Engineer: What is the target?

Analyst: It is a DUF433 domain-containing protein from Apibacter, possibly a single domain of it. The site combines strand residues with a helical surface and nearby loops.

Engineer: The binder is a 94-residue minibinder, and these are the sequences.

Target: MNIKIKEEYISTIIGYNGSALPLGKRNNEELIILAEIAHNSNSEMLKNFFEEFPSIEEIKEFKAQDFIQKVKNVRSTKKKSQS

Starting binder: GKIPKEADVSLRIKGKDKFTFDMLAVEIAKDFGLTPDYEPYYWIQHDGKVYFYYRNKKDPKDVIRFEIPLKELKSYYDPDDGYYYFSVRARRLN

The predicted pose of the binder on its target:
């Protein structure tokens, strides 16, 4: 799943999740957190930052896939140390 | 009703520390007298202003909004005590 911010908002700076970055510099994990904030607050303005605002189900799928990727990264680190 | 429409907001930080709007968000809550039910949620910097949002922990759809004009955020360094002082007049939007 690829989260996209509307072009007019890529330079918008929002402070959340312990950092203050332009939306265009946020990674997918951070953008999913913003989408959660938008759902939890029912904020039409926050929802409007997204090209296609993710549903609750899409957020759950992203989190499941992110967990799988983190497990893969741990395995890759152990393989490198074998060298 | 009891929350003022405007207030002067100030904070000081040690000269080595970096100012953040998260720090200002804490001071805005204090200076406007928000009850402990409201917590800082997020802020947005846009068009020369910063908008601060606070959510009610008991009712997350209850959000209070404030704004500051960046051009009116004043700062100075006091060499006698080693602190940077920041001040701005903030406005409640709802």
């Amino acid at each position: 799943m690829n989260i996209k911010i509307k072009e007019e908002y890529i330079s918008t700076i929002i402070g959340y999740n312990g950092s203050a970055l332009p939306l265009g510099k946020r990674n997918n994990e951070e953008l999913i957190i913003l989408a959660e904030i938008a759902h939890n607050s029912n904020s039409e303005m926050l929802k409007n930052f997204f090209e296609e605002f993710p549903s609750i189900e899409e957020i759950k799928e992203f989190k499941a896939q992110d967990f799988i990727q983190k497990v893969k990264n741990v395995r890759s680190t152990k393989k490198k140390s074998q060298s | 009703g009891k929350i003022p429409k405007e207030a002067d907001v100030s904070l000081r930080i040690k000269g080595k520390d970096k100012f953040t709007f998260d720090m200002l968000a804490v001071e805005i809550a204090k200076d406007f007298g928000l009850t402990p039910d409201y917590e800082p949620y997020y802020w947005i910097q846009h068009d020369g202003k910063v908008y601060f949002y606070y959510r009610n922990k008991k009712d997350p759809k209850d959000v209070i909004r404030f704004e500051i004009p960046l051009k009116e955020l004043k700062s100075y360094y006091d060499p006698d005590d080693g602190y940077y002082y920041f001040s701005v007049r903030a406005r409640r939007l709802n």

How do they meet?

Analyst: The structures and binding outcomes here all come from computation, with nothing measured. The binder's second strand pairs with a target strand through backbone hydrogen bonds, from binder Trp43 to target Gly15 and from binder Gln45 to target Ile13. Binder Tyr41, Tyr42 and Ile44 reach the target's helices. Each trial builds on the current lead, initially this design, and its changes carry forward only if the prediction improves.

Engineer: What happens with Y42N+I44T?

Analyst: Predicted binding is greatly reduced. In the current lead, binder Tyr42 rests against target Ile37 and Leu46, and binder Ile44 against target Ile14, Leu46 and Phe49. The variant has no reliable pose. Smaller, more polar side chains probably cover this hydrophobic patch poorly, though neither change is isolated.

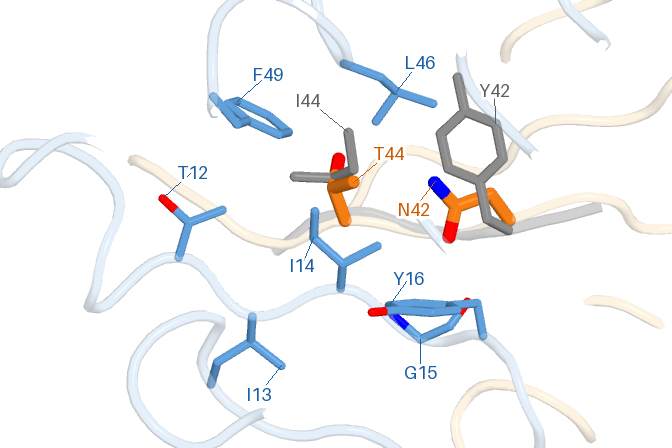
Y42N+I44T is laid onto the earlier design's pose near target Ile14, Leu46 and Phe49, with old side chains gray, new ones orange and target residues blue. Only one of the repeated predictions is pictured each time, with dashes for its possible hydrogen bonds; the discussion ignores those that don't recur across predictions.

Engineer: And Y41H+I44K+P60A?

Analyst: This variant is predicted to bind far more weakly, and its placement is uncertain. Binder Tyr41 normally leans on target Ile37, while binder Pro60, in a loop, only grazes target Asn40. Lysine at 44 would bring a charge into the hydrophobic patch, a plausible cost, but the other changes may contribute.

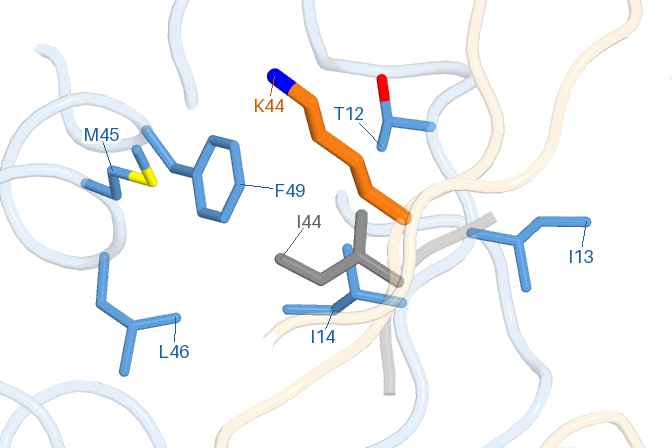
I44K is shown with target Ile14, Leu46 and Phe49.

Engineer: What about W43L+I44Y+Y53R?

Analyst: Predicted affinity falls sharply, with no dependable pose. Binder Trp43 lies across target Ile13, Gly15 and Ala20, and leucine offers less surface there. Tyrosine may be too bulky for the space Ile44 fills. Binder Tyr53, on the third strand, only brushes target Met45 beforehand. The effects cannot be separated.

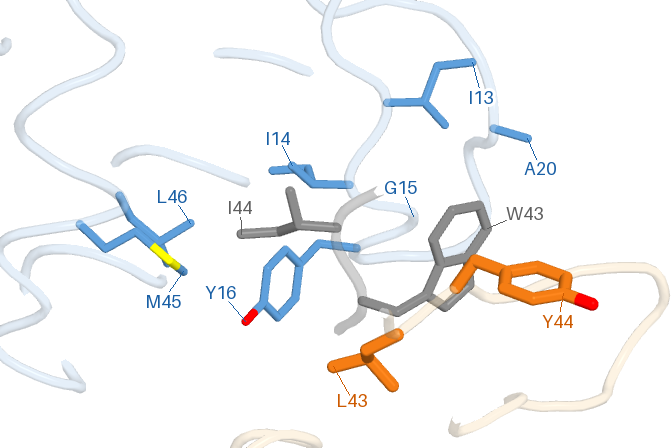
W43L+I44Y is shown with target Ile13, Gly15, Ala20 and Leu46.

Engineer: How does I44H+Y53H+P60F fare?

Analyst: It is predicted to bind much more weakly, and no trustworthy complex emerges. Binder Tyr53 and Pro60 make only glancing contacts in the current lead, so suspicion falls on position 44, where a polar ring replaces a branched hydrocarbon. That remains an inference.

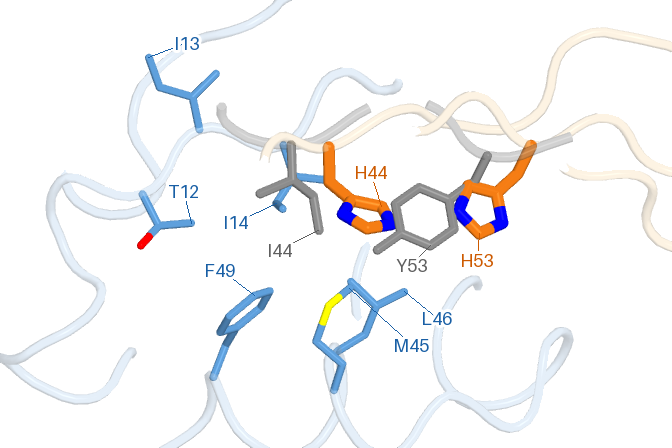
I44H and Y53H appear with target Ile14, Met45, Leu46 and Phe49.

Engineer: What does Y41D+Y83F do?

Analyst: Predicted binding is reduced, and the pose becomes uncertain. Binder Tyr83, on the sixth strand, has no consistent target contact to lose. The likelier cause is a short, charged aspartate replacing the binder ring that covers target Ile37, although an indirect effect of Y83F is possible.

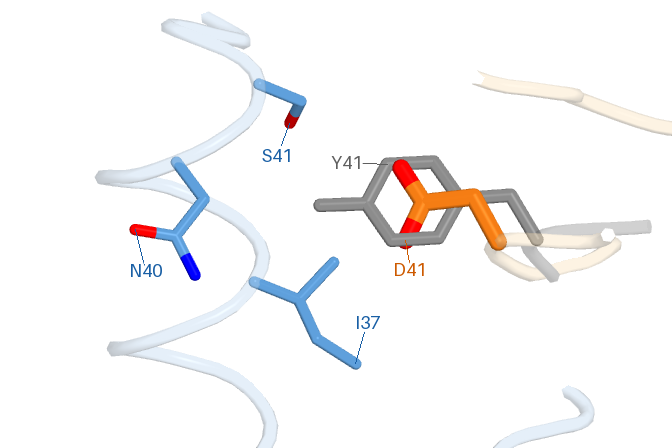
Y41D is shown with target Ile37, Asn40 and Ser41.

Engineer: And Y41H+I44N?

Analyst: Predicted affinity drops steeply, leaving no reliable pose. Both changes put polar groups where the binder meets hydrocarbon: histidine by target Ile37, and asparagine by target Ile14, Leu46 and Phe49. Shielding such groups from water without supplying hydrogen-bond partners is costly, and either could be responsible.

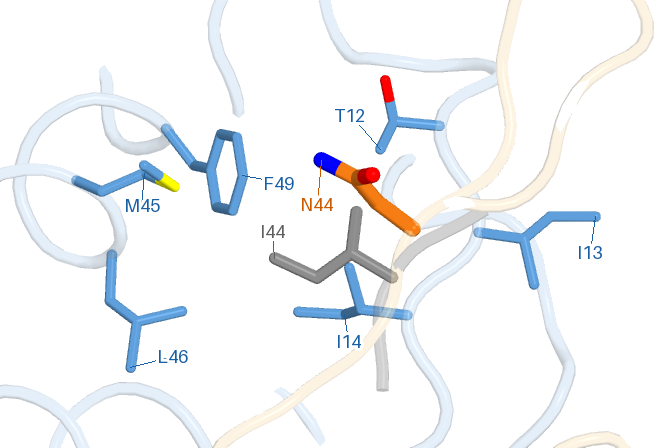
I44N appears beside target Ile14, Leu46 and Phe49.

Engineer: What about W43N alone?

Analyst: Predicted binding is greatly reduced, and this time the loss belongs to one position. Asparagine could in principle keep the backbone hydrogen bond to target Gly15, yet the variant cannot be placed with confidence. This suggests that the strand pairing needs the tryptophan's broad cover over target Ile13, Gly15 and Ala20.

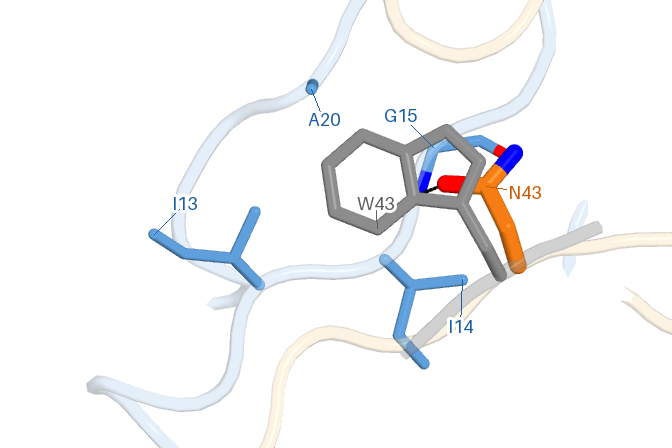
W43N is shown with target Ile13, Gly15 and Ala20.

Engineer: And W43T?

Analyst: It too is predicted to bind far more weakly, with no settled pose. Threonine generally suits strands, so strand preference alone seems insufficient. Target Gly15 has no side chain and Ala20 only a methyl, leaving room that a large flat ring can fill and threonine probably cannot.

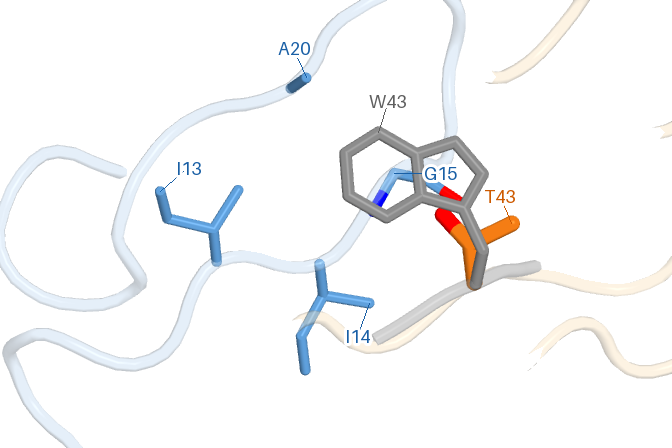
W43T is laid onto the earlier design's pose beside target Ile13, Gly15 and Ala20.

Engineer: How about Y42E+W43F+I44L?

Analyst: Predicted affinity falls a long way, and the pose is unreliable. Phenylalanine and leucine keep binder positions 43 and 44 hydrophobic while altering their shapes, and glutamate would put a charge by target Ile37 and Leu46. Since they arrive together, this does not show whether either conservative change is tolerated alone.

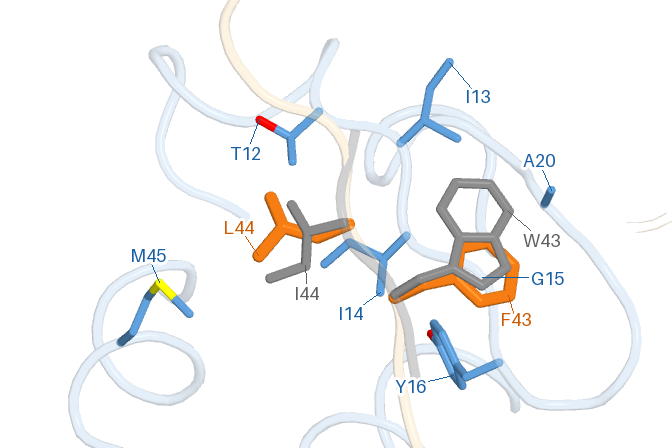
W43F+I44L is laid onto the earlier design's pose near target Ile13, Ile14, Gly15 and Ala20.

Engineer: What happens with H46A?

Analyst: Predicted binding is essentially unchanged, so the current lead keeps its histidine. Binder His46 only skims target Thr12, and alanine makes no lasting contact. In this design, that light touch appears to contribute little.

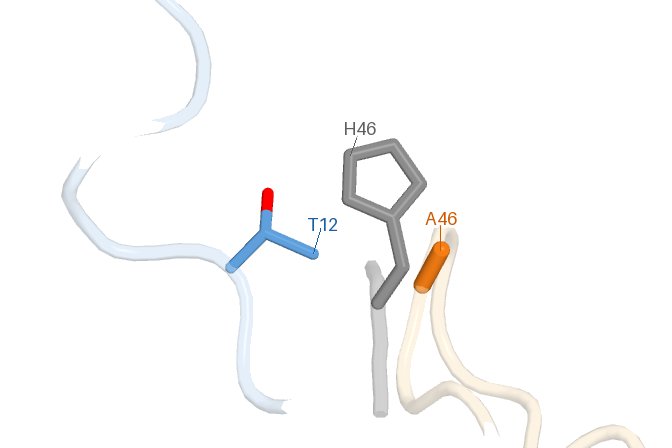
H46A is shown with target Thr12.

Engineer: And Y54F+S87N?

Analyst: This variant is predicted to bind more tightly and becomes the current lead. The changes sit on the binder's third and sixth strands, and neither position contacts the target consistently, before or after. The contacts do not explain the gain. An effect on the binder's own fold is possible, but neither change can be credited alone.

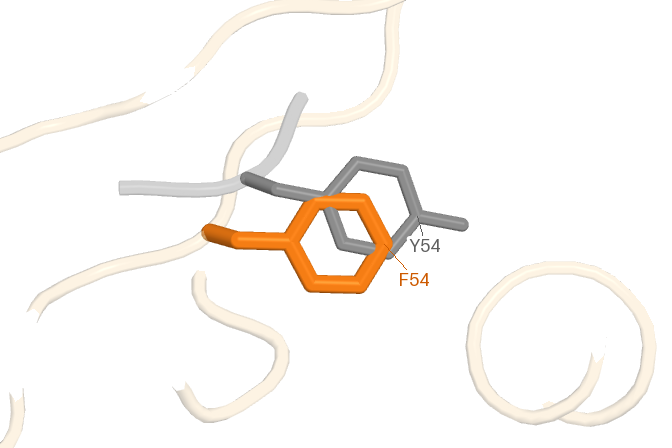
Y54F is shown with no target residue close enough to be drawn.

Engineer: What does Y41I do on that background?

Analyst: Predicted binding is greatly reduced. Binder Tyr41 sits firmly against target Ile37, whereas isoleucine only grazes target Gly15, Tyr16, Ile37 and Ser41. Binder Tyr42, Gln45 and Tyr53 gain contact with target Ile14, Ile13 and Met45 respectively, but binder Ile44 loses target Leu46. Hydrophobicity alone seems insufficient at 41, where the ring's shape and reach may matter.

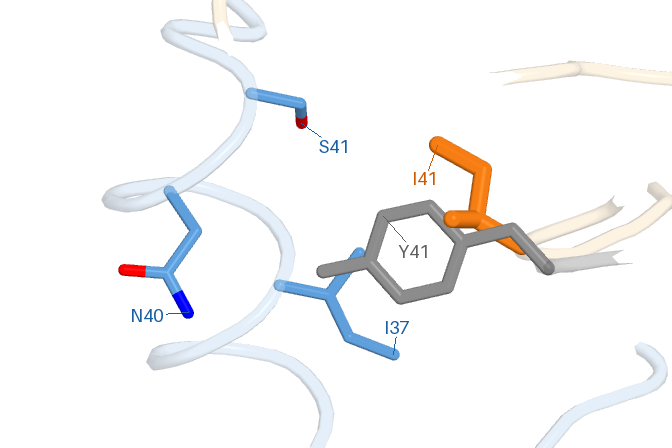
Y41I appears with target Ile37, Asn40 and Ser41.

Engineer: And Y42F?

Analyst: Predicted affinity rises, making this the current lead. Binder Tyr42 has been touching target Ile37 and Leu46 and hydrogen bonding to target Ser41. Phenylalanine gives up that bond and Leu46, instead nestling among target Ile14, Tyr16, Leu34 and Ile37. Removing the hydroxyl may let the ring settle into more hydrophobic surroundings.

Its neighbours shift too. Binder Tyr41 gains target Tyr16, binder His46 gains target Phe49, and binder Ile44 trades target Leu46 for Thr12.

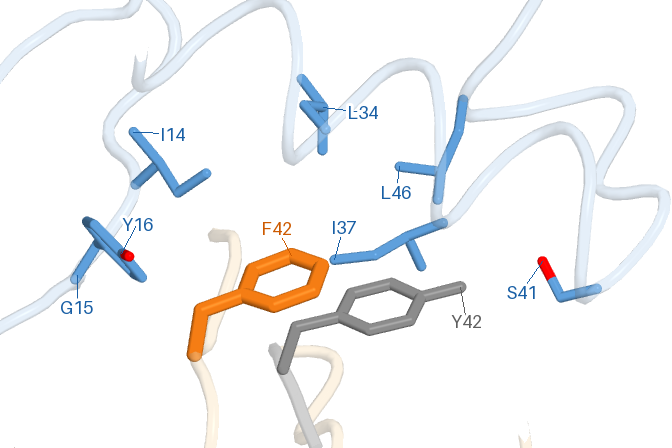
Y42F is shown with target Ile14, Tyr16, Leu34, Ile37 and Ser41.

Engineer: What about F42Y+F66L+K71S?

Analyst: It is predicted to bind much more tightly, and all three changes enter the current lead. The restored binder Tyr42 meets target Tyr16, Ile37, Ser41 and Leu46, and regains its hydrogen bond to Ser41. Binder Ile44 moves from target Thr12 to Met45, binder Tyr53 from target Ile37 to Ser43, and binder Val63 reaches target Ser41. Binder Tyr41 loses target Tyr16.

Engineer: Does that make tyrosine preferable at 42?

Analyst: Not by itself, since phenylalanine is favored in the only direct comparison. This design differs from the earlier Tyr42 lead only by F66L+K71S, which points to that pair. Yet binder position 66, on the fourth strand, and position 71, in a loop, make no regular target contact before or after, so any influence is presumably indirect.

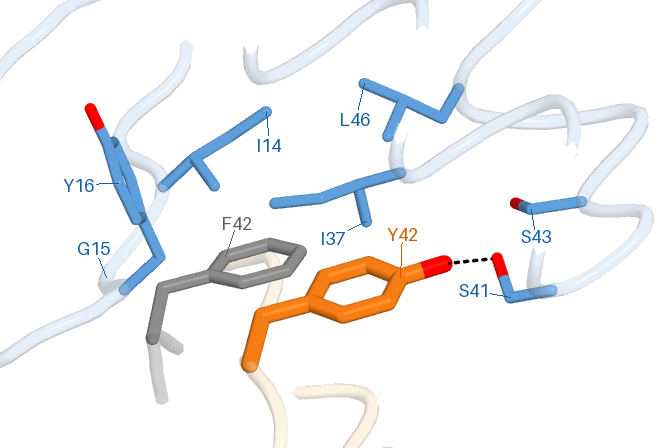
F42Y is shown with target Tyr16, Ile37, Ser41 and Leu46.

Engineer: How does Q45L+K61L+V63A fare?

Analyst: Predicted affinity falls sharply. Leucine at binder position 45 keeps the backbone hydrogen bond to target Ile13. However, binder position 61 loses its faint touch on target Asn40, and the shortened side chain at 63 no longer reaches target Ser41. Binder Tyr53 loses its contact and hydrogen bond with target Ser43, and binder Tyr42 loses target Tyr16, although binder Ile44 regains target Leu46. A loosened interface edge may explain the result, but no change is isolated.

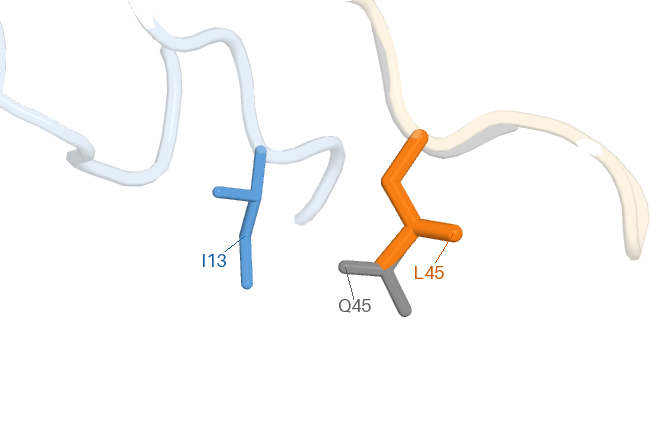
Q45L appears with target Ile13.

Engineer: And Y42M+Q45K+Y53D?

Analyst: Predicted binding is greatly reduced. Methionine at binder position 42 still reaches target Tyr16, Ile37 and Leu46, but loses the contact and hydrogen bond with Ser41. Lysine at 45 preserves the backbone bond to target Ile13, while aspartate at 53 lets go of target Ser43. Binder Arg65 bonds to that serine instead, and binder Ile44 gains target Leu46. These gains apparently cannot offset the combined changes, which remove two aromatic rings.

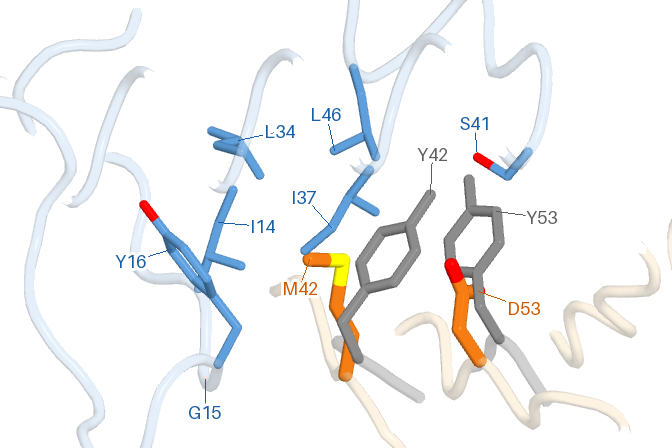
Y42M and Y53D are shown with target Tyr16, Ile37, Ser41 and Leu46.

Engineer: What happens with Y41K?

Analyst: The variant is predicted to bind far more weakly and has no dependable pose. Lysine is long, but it is flexible and charged, and lacks the flat face that binder Tyr41 presents to target Ile37. Together with the isoleucine result, this suggests a preference for the ring.

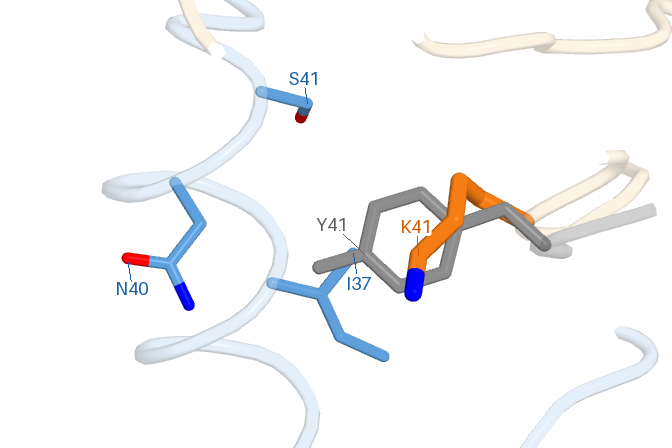
Y41K is shown with target Ile37, Asn40 and Ser41.

Engineer: Which design is best overall?

Analyst: It is the starting binder with Y54F+F66L+K71S+S87N, predicted to bind much more tightly than the start, with a confidently modelled interface. None of those changed residues consistently touches the target.

Final binder: GKIPKEADVSLRIKGKDKFTFDMLAVEIAKDFGLTPDYEPYYWIQHDGKVYFYFRNKKDPKDVIRLEIPLSELKSYYDPDDGYYYFNVRARRLN

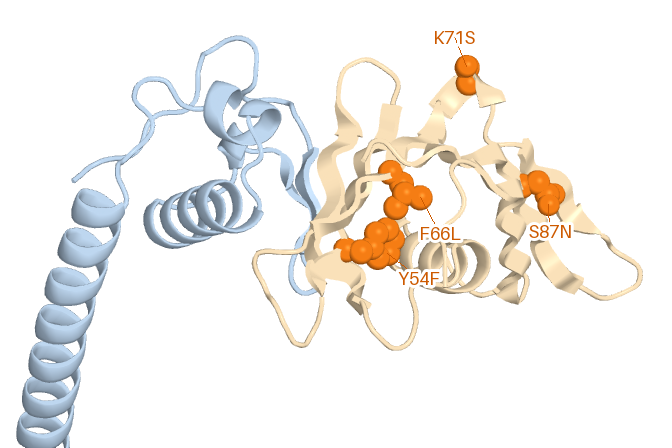
The whole final complex shows the target in pale blue, the binder in pale orange and the side chains that differ from the start as orange spheres.

Engineer: So what does this target want from a binder?

Analyst: The predictions favor a strand paired to target Ile13 and Gly15 through the backbone of binder positions 45 and 43, lined with well-fitting hydrophobic side chains. They favor tyrosine at 41 against target Ile37, and tryptophan at 43 over target Ile13, Ile14, Gly15 and Ala20. Position 42 suits an aromatic ring by target Tyr16 and Ile37, either phenylalanine or a tyrosine that also bonds to target Ser41. Position 44 suits isoleucine against target Ile14, Met45 and Phe49, though its replacements all come with other changes.

Around that core, the final model has binder Tyr53 bonding to target Ser43, binder Val63 against target Ser41 and binder Tyr51 against target Met45. Binder His46 meets target Tyr9, Met45 and Phe49, so its earlier tolerance of alanine may no longer hold. The predictions favor keeping this rim, exploring positions away from the interface, and avoiding small, charged or strongly polar replacements at binder positions 41 to 44.